The target was a rhodanese-like domain-containing protein from Burkholderiales.

Target sequence: MAARSVNRRDLLTLALAGVGVMWFVATNKKPSVHYTVPEVDLASAKALIDAGAKVIDVRTEKQFKARHLPNAALISLEVLRVGIPASLLAAKESRIVVYCGDGTSTGPEATHILVQAGFTNVANMKSGIEGWSSAGLPTVQG

Starting minibinder sequence: PPGGFEGLTREQLVERFSRYRDDPAERERAQRAMLEVGYVPIPEPTPEIIRKMADLYLRAAAAQ

In silico complex, binder last:
């Protein structure tokens, strides 16, 4: 029967291995919810907005103030998760274009919430404000 | 005021909104309170959403 001593380098190796496992677990837990919702491409979104569609920015207030589409109203996803502005419910039948940053997660969820609440003409703008800006379309600040 | 939510602290609002699921009278009062500040609450708030309802109520009431 052999006794084996543990030195300081062995303890550090074991501690670093434990940290690596914890880091791996923390970075690999990412099931995401994907929403299938009405969507419009950028050109169609612009045509609808030019024809008078309501435009809703569902990003954060900080992001909105830094830049947003002209005449967009800020109604963040965090608000929509809790409750829908009563003034917006009066417009359930109106054409509404929703956008977020890149159009892939926040906008689809916001659109889903509105559809579930009975909005009949809402759509997420694909590519979001990033696509709008990349196409050279105007944005405002404030 | 309908619902009796005016002037409550955040913690008091969370307690009032927490009765939403189990007490129809409290649900109606909570719905009226949120509508008074301009919002129709979602029908089945989780405990996390209940806390956010208190925050939204306070922010919206302050904007009145």
């Amino acid at each position: 029967m052999a006794a084996r001593s543990v030195n300081r380098r062995d303890l550090l190796t074991l501690a670093l291995a434990g940290v690596g496992v914890m880091w791996f677990v923390a970075t690999n837990k990412k099931p995401s919810v994907h929403y299938t919702v009405p969507e419009v491409d950028l050109a169609s979104a612009k045509a609808l907005i030019d024809a008078g569609a309501k435009v809703i920015d569902v990003r954060t207030e900080k992001q909105f103030k830094a830049r947003h589409l002209p005449n967009a109203a800020l109604i963040s996803l965090e608000v929509l998760r809790v409750g829908i502005p009563a003034s917006l419910l009066a417009a359930k039948e109106s054409r509404i274009v929703v956008y977020c940053g890149d159009g892939t997660s926040t906008g689809p969820e916001a659109t889903h919430i509105l559809v579930q609440a009975g909005f009949t003409n809402v759509a997420n703008m694909k590519s979001g404000i990033e696509g709008w800006s990349s196409a050279g379309l105007p944005t405002v600040q404030g | 005021p309908p619902g009796g939510f005016e002037g409550l602290t955040r913690e008091q609002l969370v307690e009032r909104f927490s009765r939403y699921r189990d007490d129809p009278a409290e649900r109606e009062r909570a719905q009226r309170a949120m509508l008074e500040v301009g919002y129709v609450p979602i029908p089945e708030p989780t405990p996390e959403i209940i806390r956010k309802m208190a925050d939204l109520y306070l922010r919206a009431a302050a904007a009145q």

Nothing was tested at the bench; all structures and effects on binding were predicted by a model.

## Candidate 1

Leu35→Ile + Met53→Phe appeared, in the prediction, to impair binding severely. In the binder's helices, Leu35 had grazed target Ala86 and Met53 had rested against target Val82. The variant could not be placed reliably on the target. A rigid ring may have fitted poorly where flexible methionine had been, although either swap could have been responsible.

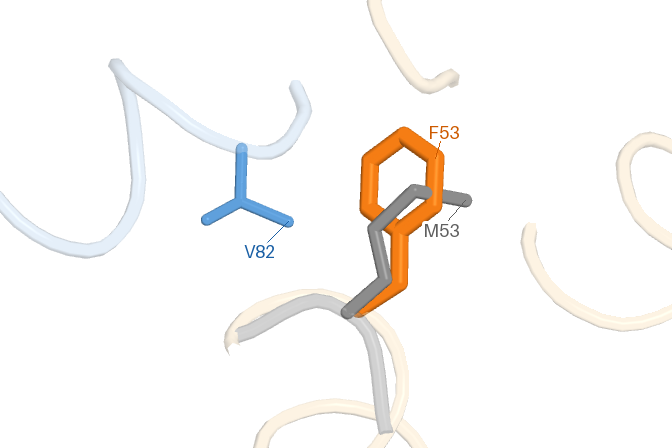
Met53→Phe overlaid on the earlier pose near target Val82, with the old side chain gray, the new one orange and target residues blue. These views use one predicted model apiece and draw its polar contacts as dashes; the text counts only contacts that most of the models share.

## Candidate 2

With Gly3→Ala + Pro43→Arg, predicted binding improved over the running best. Both positions lay in binder loops, and neither made a lasting contact with the target before or after, so the contacts did not explain the gain. Both swaps were carried forward.

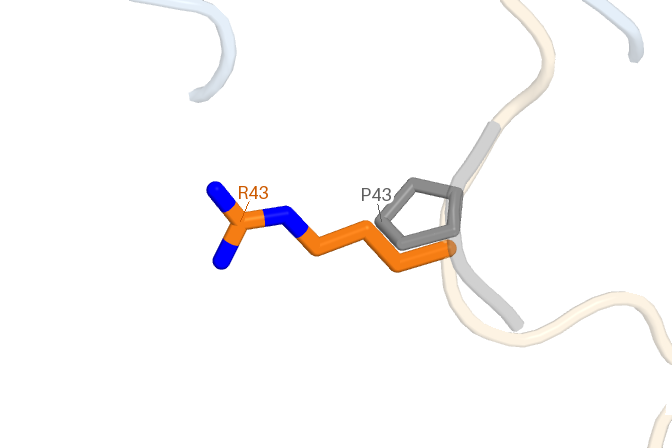
Pro43→Arg, with no target residue near enough to be drawn.

## Candidate 3

Val40→Leu + Ile42→Gly sharply worsened predicted affinity. Val40, on the binder's strand, had made a backbone hydrogen bond with target Ile84 and packed against target Leu89. Ile42, in the following loop, had engaged target Val82 through both backbone and side chain. No dependable pose emerged, possibly because glycine removed a hydrophobic anchor and loosened the backbone.

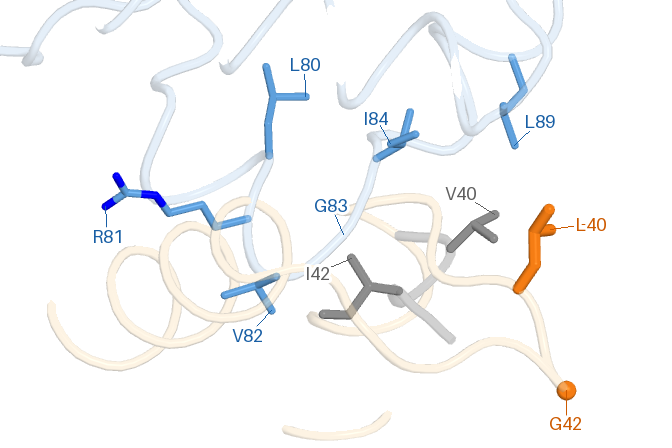
Val40→Leu + Ile42→Gly overlaid on the earlier pose, with target Leu80 to Ile84 and Leu89.

## Candidate 4

Following Gly38→Ala + Ile49→Met, the modelled complex was much less stable. Ala38 preserved the binder loop's backbone hydrogen bond with target Ala86. In the third helix, Met49 kept isoleucine's contact with target Val82 but lost that with Arg81, while binder Lys52 gained packing against target Glu78. These modest changes did not readily account for so large a decline.

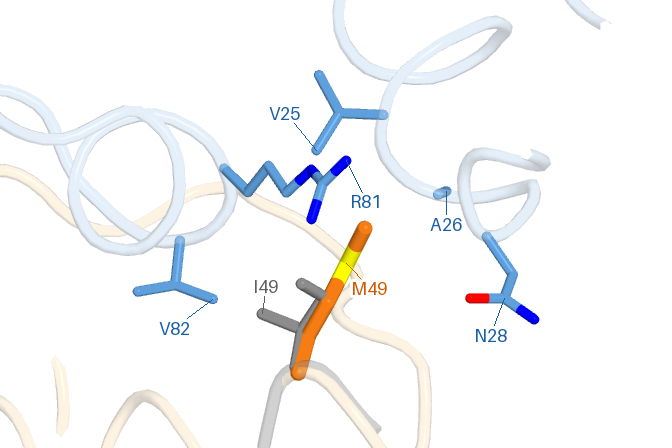
Ile49→Met near target Arg81 and Val82, with the old binder overlaid on the new pose.

## Candidate 5

For this binder, Val40→Leu + Met53→Val was predicted to hinder binding greatly, and the docking became uncertain. Leucine lacks the β-branching that suits valine to a strand, which may have weakened the pairing with target Ile84. Equally, the short Val53 may have failed to reach target Val82 as methionine had.

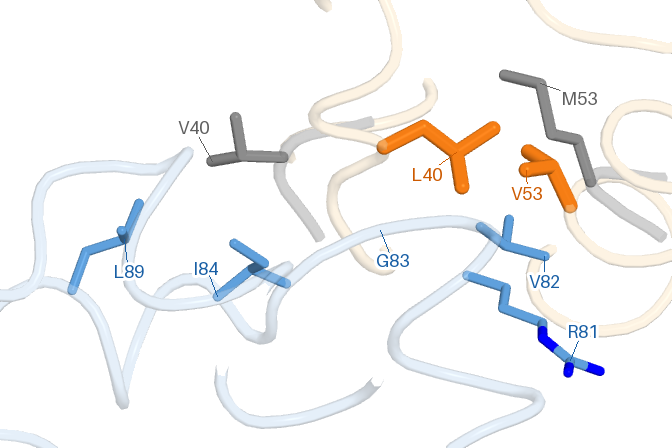
Val40→Leu + Met53→Val overlaid on the earlier pose, with target Val82, Ile84 and Leu89.

## Candidate 6

Tyr39→Pro + Val40→Tyr appeared to impair modelled binding severely, leaving no credible pose. Binder Tyr39 had lain against target Val79 and Pro85. Proline removed that aromatic surface and tends to distort strands, while tyrosine at position 40 may have been too bulky beside target Leu89.

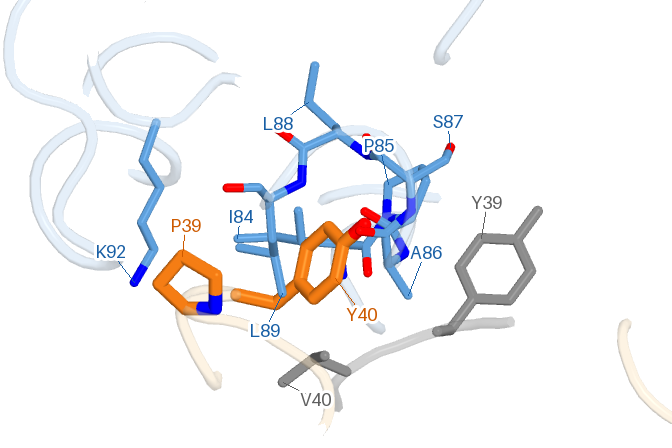
Tyr39→Pro + Val40→Tyr overlaid on the earlier pose, with target Ile84 to Leu89.

## Candidate 7

With Gly38→Asn + Val40→Tyr, predicted binding deteriorated steeply versus the running best. The original residues had made backbone hydrogen bonds with target Ala86 and Ile84, respectively, but the variant found no convincing placement. This closely paired stretch perhaps had little room for larger side chains.

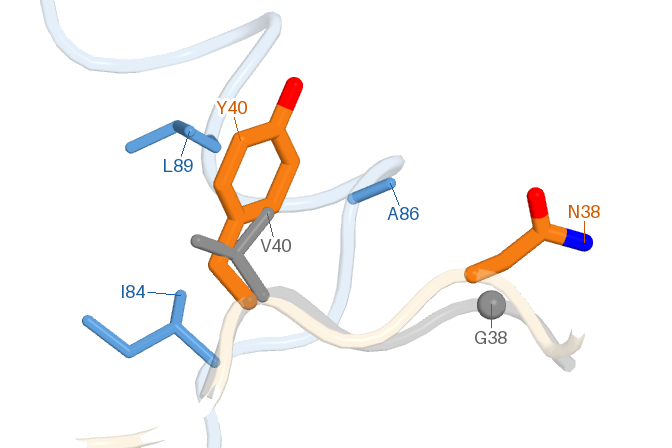
Gly38→Asn + Val40→Tyr, with target Ile84, Ala86 and Leu89.

## Candidate 8

Ile42→Val + Met53→Ala greatly lowered predicted affinity, and the binder's position could no longer be resolved. Both swaps shortened side chains that had packed against target Val82. Uncovering that hydrophobic residue from two directions was a plausible cause, though the share of each swap remained unknown.

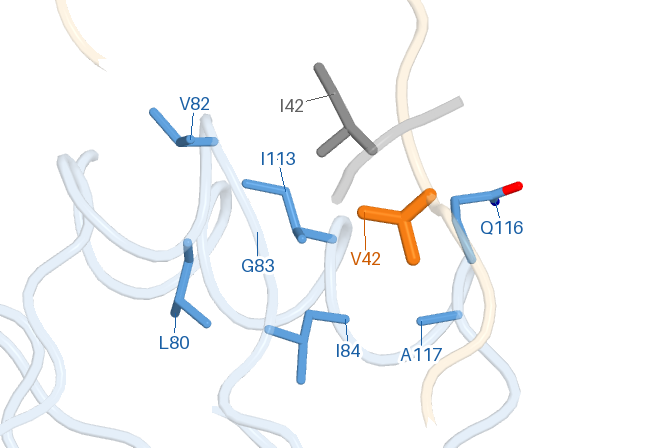
Ile42→Val overlaid on the earlier pose, with target Val82, Ile84 and Ile113.

## Candidate 9

Following Ile49→Gln + Lys52→Met, the modelled complex was more stable. Binder Lys52 had formed a salt bridge with target Glu78, but had also sat near the like-charged Arg81. Neutral Met52 instead packed against both, and against target Val82. Binder Gln49 retained the Val82 contact and replaced packing on Arg81 with a hydrogen bond to its backbone. Relief of repulsion and the added contacts may together have outweighed the lost salt bridge. Both swaps were kept.

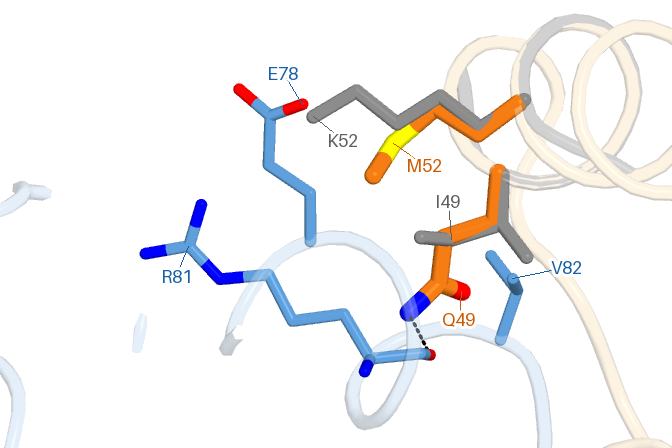
Ile49→Gln + Lys52→Met near target Glu78, Arg81 and Val82, with the old binder overlaid on the new pose.

## Candidate 10

For this binder, Thr9→Ser + Tyr39→Trp was predicted to hinder binding. Loop position 9 had no persistent target contact in either form. Trp39 kept tyrosine's contacts with target Val79 and Pro85 and added Gly83 and Ile84, and the pose shifted. The broader footprint did not explain the decline.

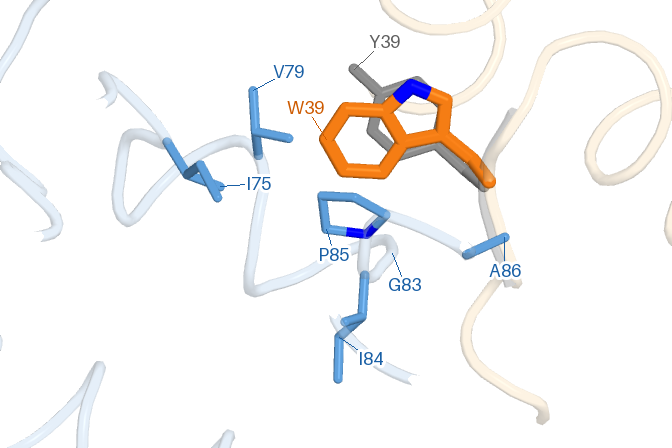
Tyr39→Trp, with target Val79 and Gly83 to Pro85.

## Candidate 11

Pro1→Gln + Tyr39→Trp appeared to impair binding in the model. The binder's first residue stayed out of regular contact with the target, and Trp39 again covered target Val79, Gly83, Ile84 and Pro85. As the shared swap in two losses, tryptophan seemed a poor fit in this background despite its greater reach.

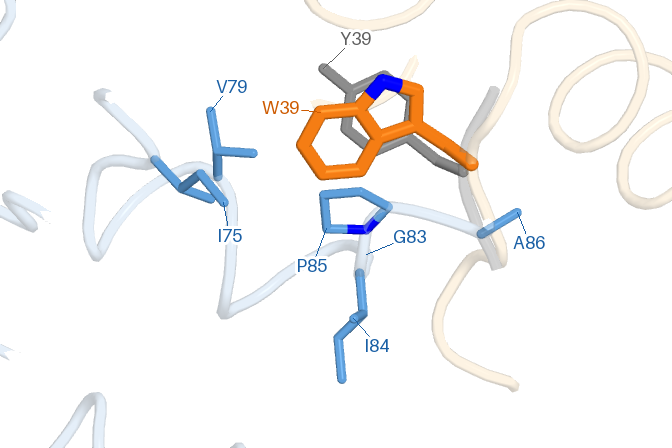
Tyr39→Trp, with target Ile75, Val79, Ile84 and Pro85.

## Candidate 12

With Tyr39→Asn + Gln49→Lys, predicted binding fell far below the running best, and no trustworthy pose remained. Small, polar asparagine was unlikely to cover target Val79 and Pro85 as the ring had. Lysine, in turn, put a positive charge where glutamine had bonded to the backbone of target Arg81, and may have been repelled.

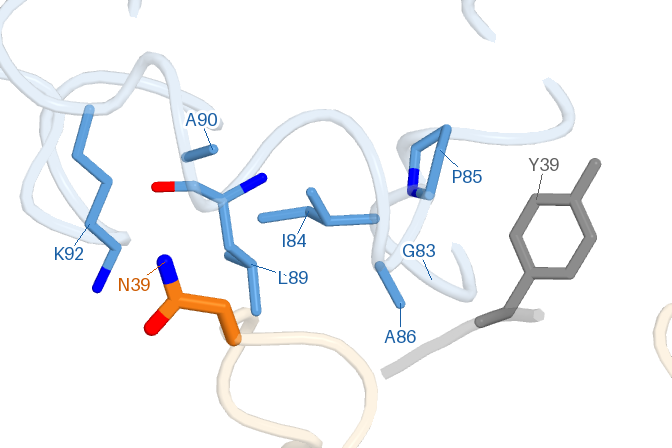
Tyr39→Asn overlaid on the earlier pose, with target Gly83 to Ala86 and Leu89.

## Candidate 13

Tyr39→Trp + Met53→Leu improved predicted affinity. Trp39 made the same wider contacts as before, Leu53 took over methionine's packing against target Val82, and the pose shifted. Since tryptophan had twice accompanied a loss, the gain probably depended on leucine or on the combination. The less flexible leucine might have settled the helix in a way that accommodated the larger ring. Both swaps entered the running best.

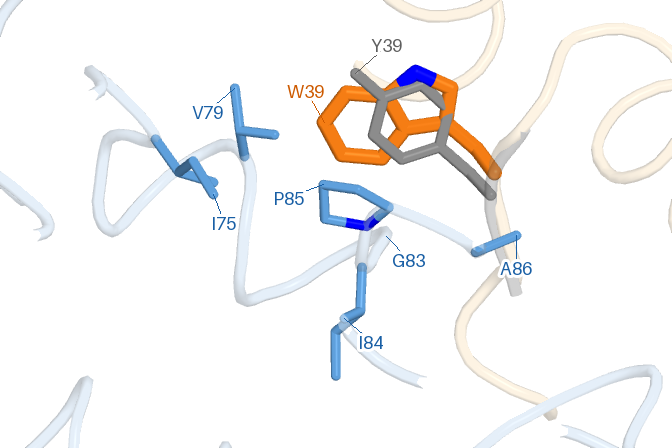
Tyr39→Trp near target Val79 and Gly83 to Pro85, with the old binder overlaid on the new pose.

## Candidate 14

Following Arg43→Ile + Leu53→Met, the modelled complex was far less stable. In the running best, binder Arg43 had come to lie against target Trp23 and Val25, with a backbone hydrogen bond to Phe24. Ile43 maintained none of these contacts, and the binder moved, although Met53 still touched target Val82. The decline could have reflected the lost loop contacts, the return of methionine alongside Trp39, or both.

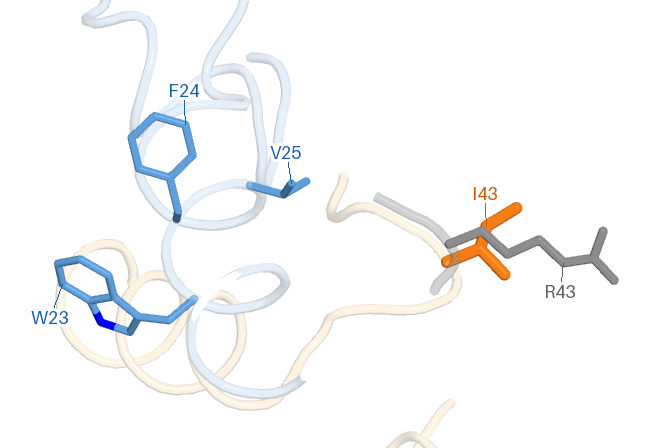
Arg43→Ile, with target Trp23, Phe24 and Val25.

## Candidate 15

For this binder, Pro41→Ile alone was predicted to help binding, and it was retained. Pro41, on the strand, had made a backbone hydrogen bond with target Phe24, whereas Ile41 only brushed target Val82 and Gly83. As the pose shifted, binder Ile42 gained packing against target Ile84, and Met52 against Val79. Binder Gln49 lost its bond to target Arg81, and Leu53 its contact with Val82. The benefit was probably indirect, with a strand-favoring residue seating its neighbors better.

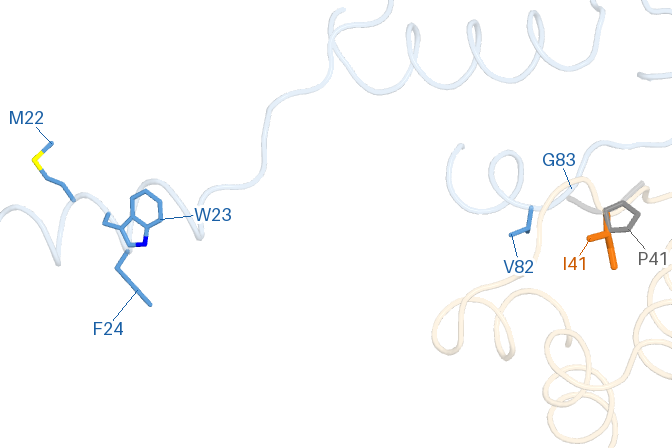
Pro41→Ile, with target Met22 to Phe24, Val82 and Gly83.

## Candidate 16

Val40→Thr + Arg43→Gln appeared to impair predicted binding. Thr40 preserved the backbone bond with target Ile84 and the packing against Leu89, but lost valine's contact with Ala86. Arg43 had by then only skimmed target Arg81 and Val82; Gln43 packed against both and bonded to the Arg81 backbone, and binder Ile42 also reached Arg81. These gains may have been outweighed by placing a hydroxyl against a nonpolar surface at position 40.

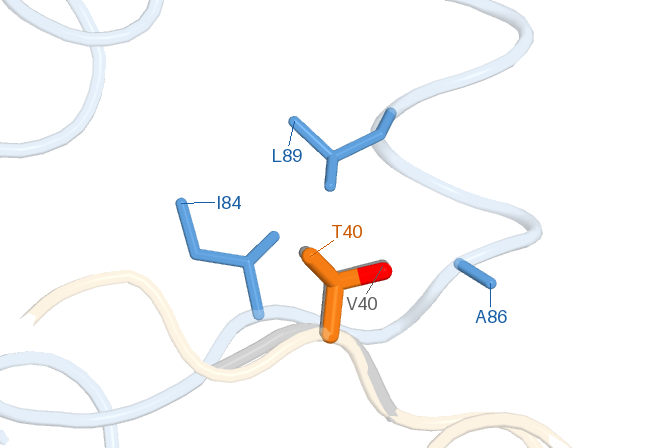
Val40→Thr, with target Ile84, Ala86 and Leu89.

## Candidate 17

With Val40→Ser + Arg43→Met, predicted binding deteriorated markedly versus the running best, and the binder's placement became unreliable. Serine offered neither valine's branching nor its hydrophobic surface for target Ala86 and Leu89. That seemed the likelier cause, given Arg43's light contacts, but the swaps were not separated.

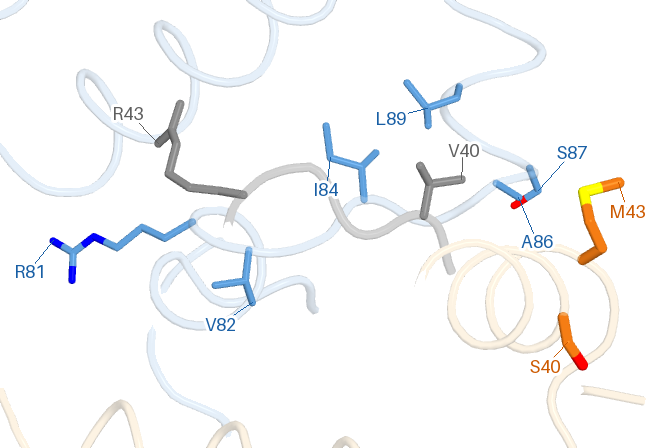
Val40→Ser + Arg43→Met overlaid on the earlier pose, with target Arg81, Val82, Ile84, Ala86 and Leu89.

## The overall best design

Candidate 15 was the best overall, with a confidently modelled interface and far better predicted binding than the starting design. It carried Gly3→Ala + Tyr39→Trp + Pro41→Ile + Pro43→Arg + Ile49→Gln + Lys52→Met + Met53→Leu.

Final sequence: PPAGFEGLTREQLVERFSRYRDDPAERERAQRAMLEVGWVIIREPTPEQIRMLADLYLRAAAAQ

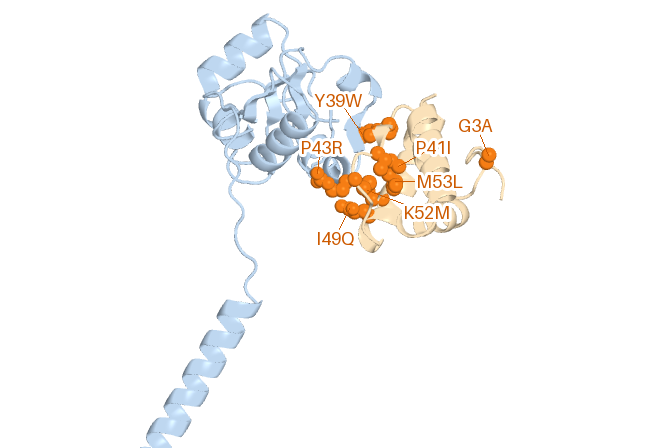
The final complex, with the target pale blue, the binder pale orange and side chains that differ from the start as orange spheres.

The predictions favored backbone pairing reinforced by hydrophobic packing. Binder Gly38, Val40 and Ile42 hydrogen-bonded to target Ala86, Ile84 and Val82, respectively. The preferred residues were glycine at 38, a compact nonpolar valine at 40 and isoleucine at 41 and 42. Position 39 suited an aromatic ring over target Val79 and Pro85, with tryptophan favored only alongside Leu53. On the helix, neutral Gln49 and Met52 covered target Val82, with Met52 also reaching Glu78 and Val79.

The predictions argued against proline in the strand, larger or polar residues at 40, shorter side chains at 42 and 53, and probably lysine at 49 or 52 near target Arg81. Most of these preferences rested on paired swaps and so remained inferences, and additional contacts did not by themselves ensure better predicted binding.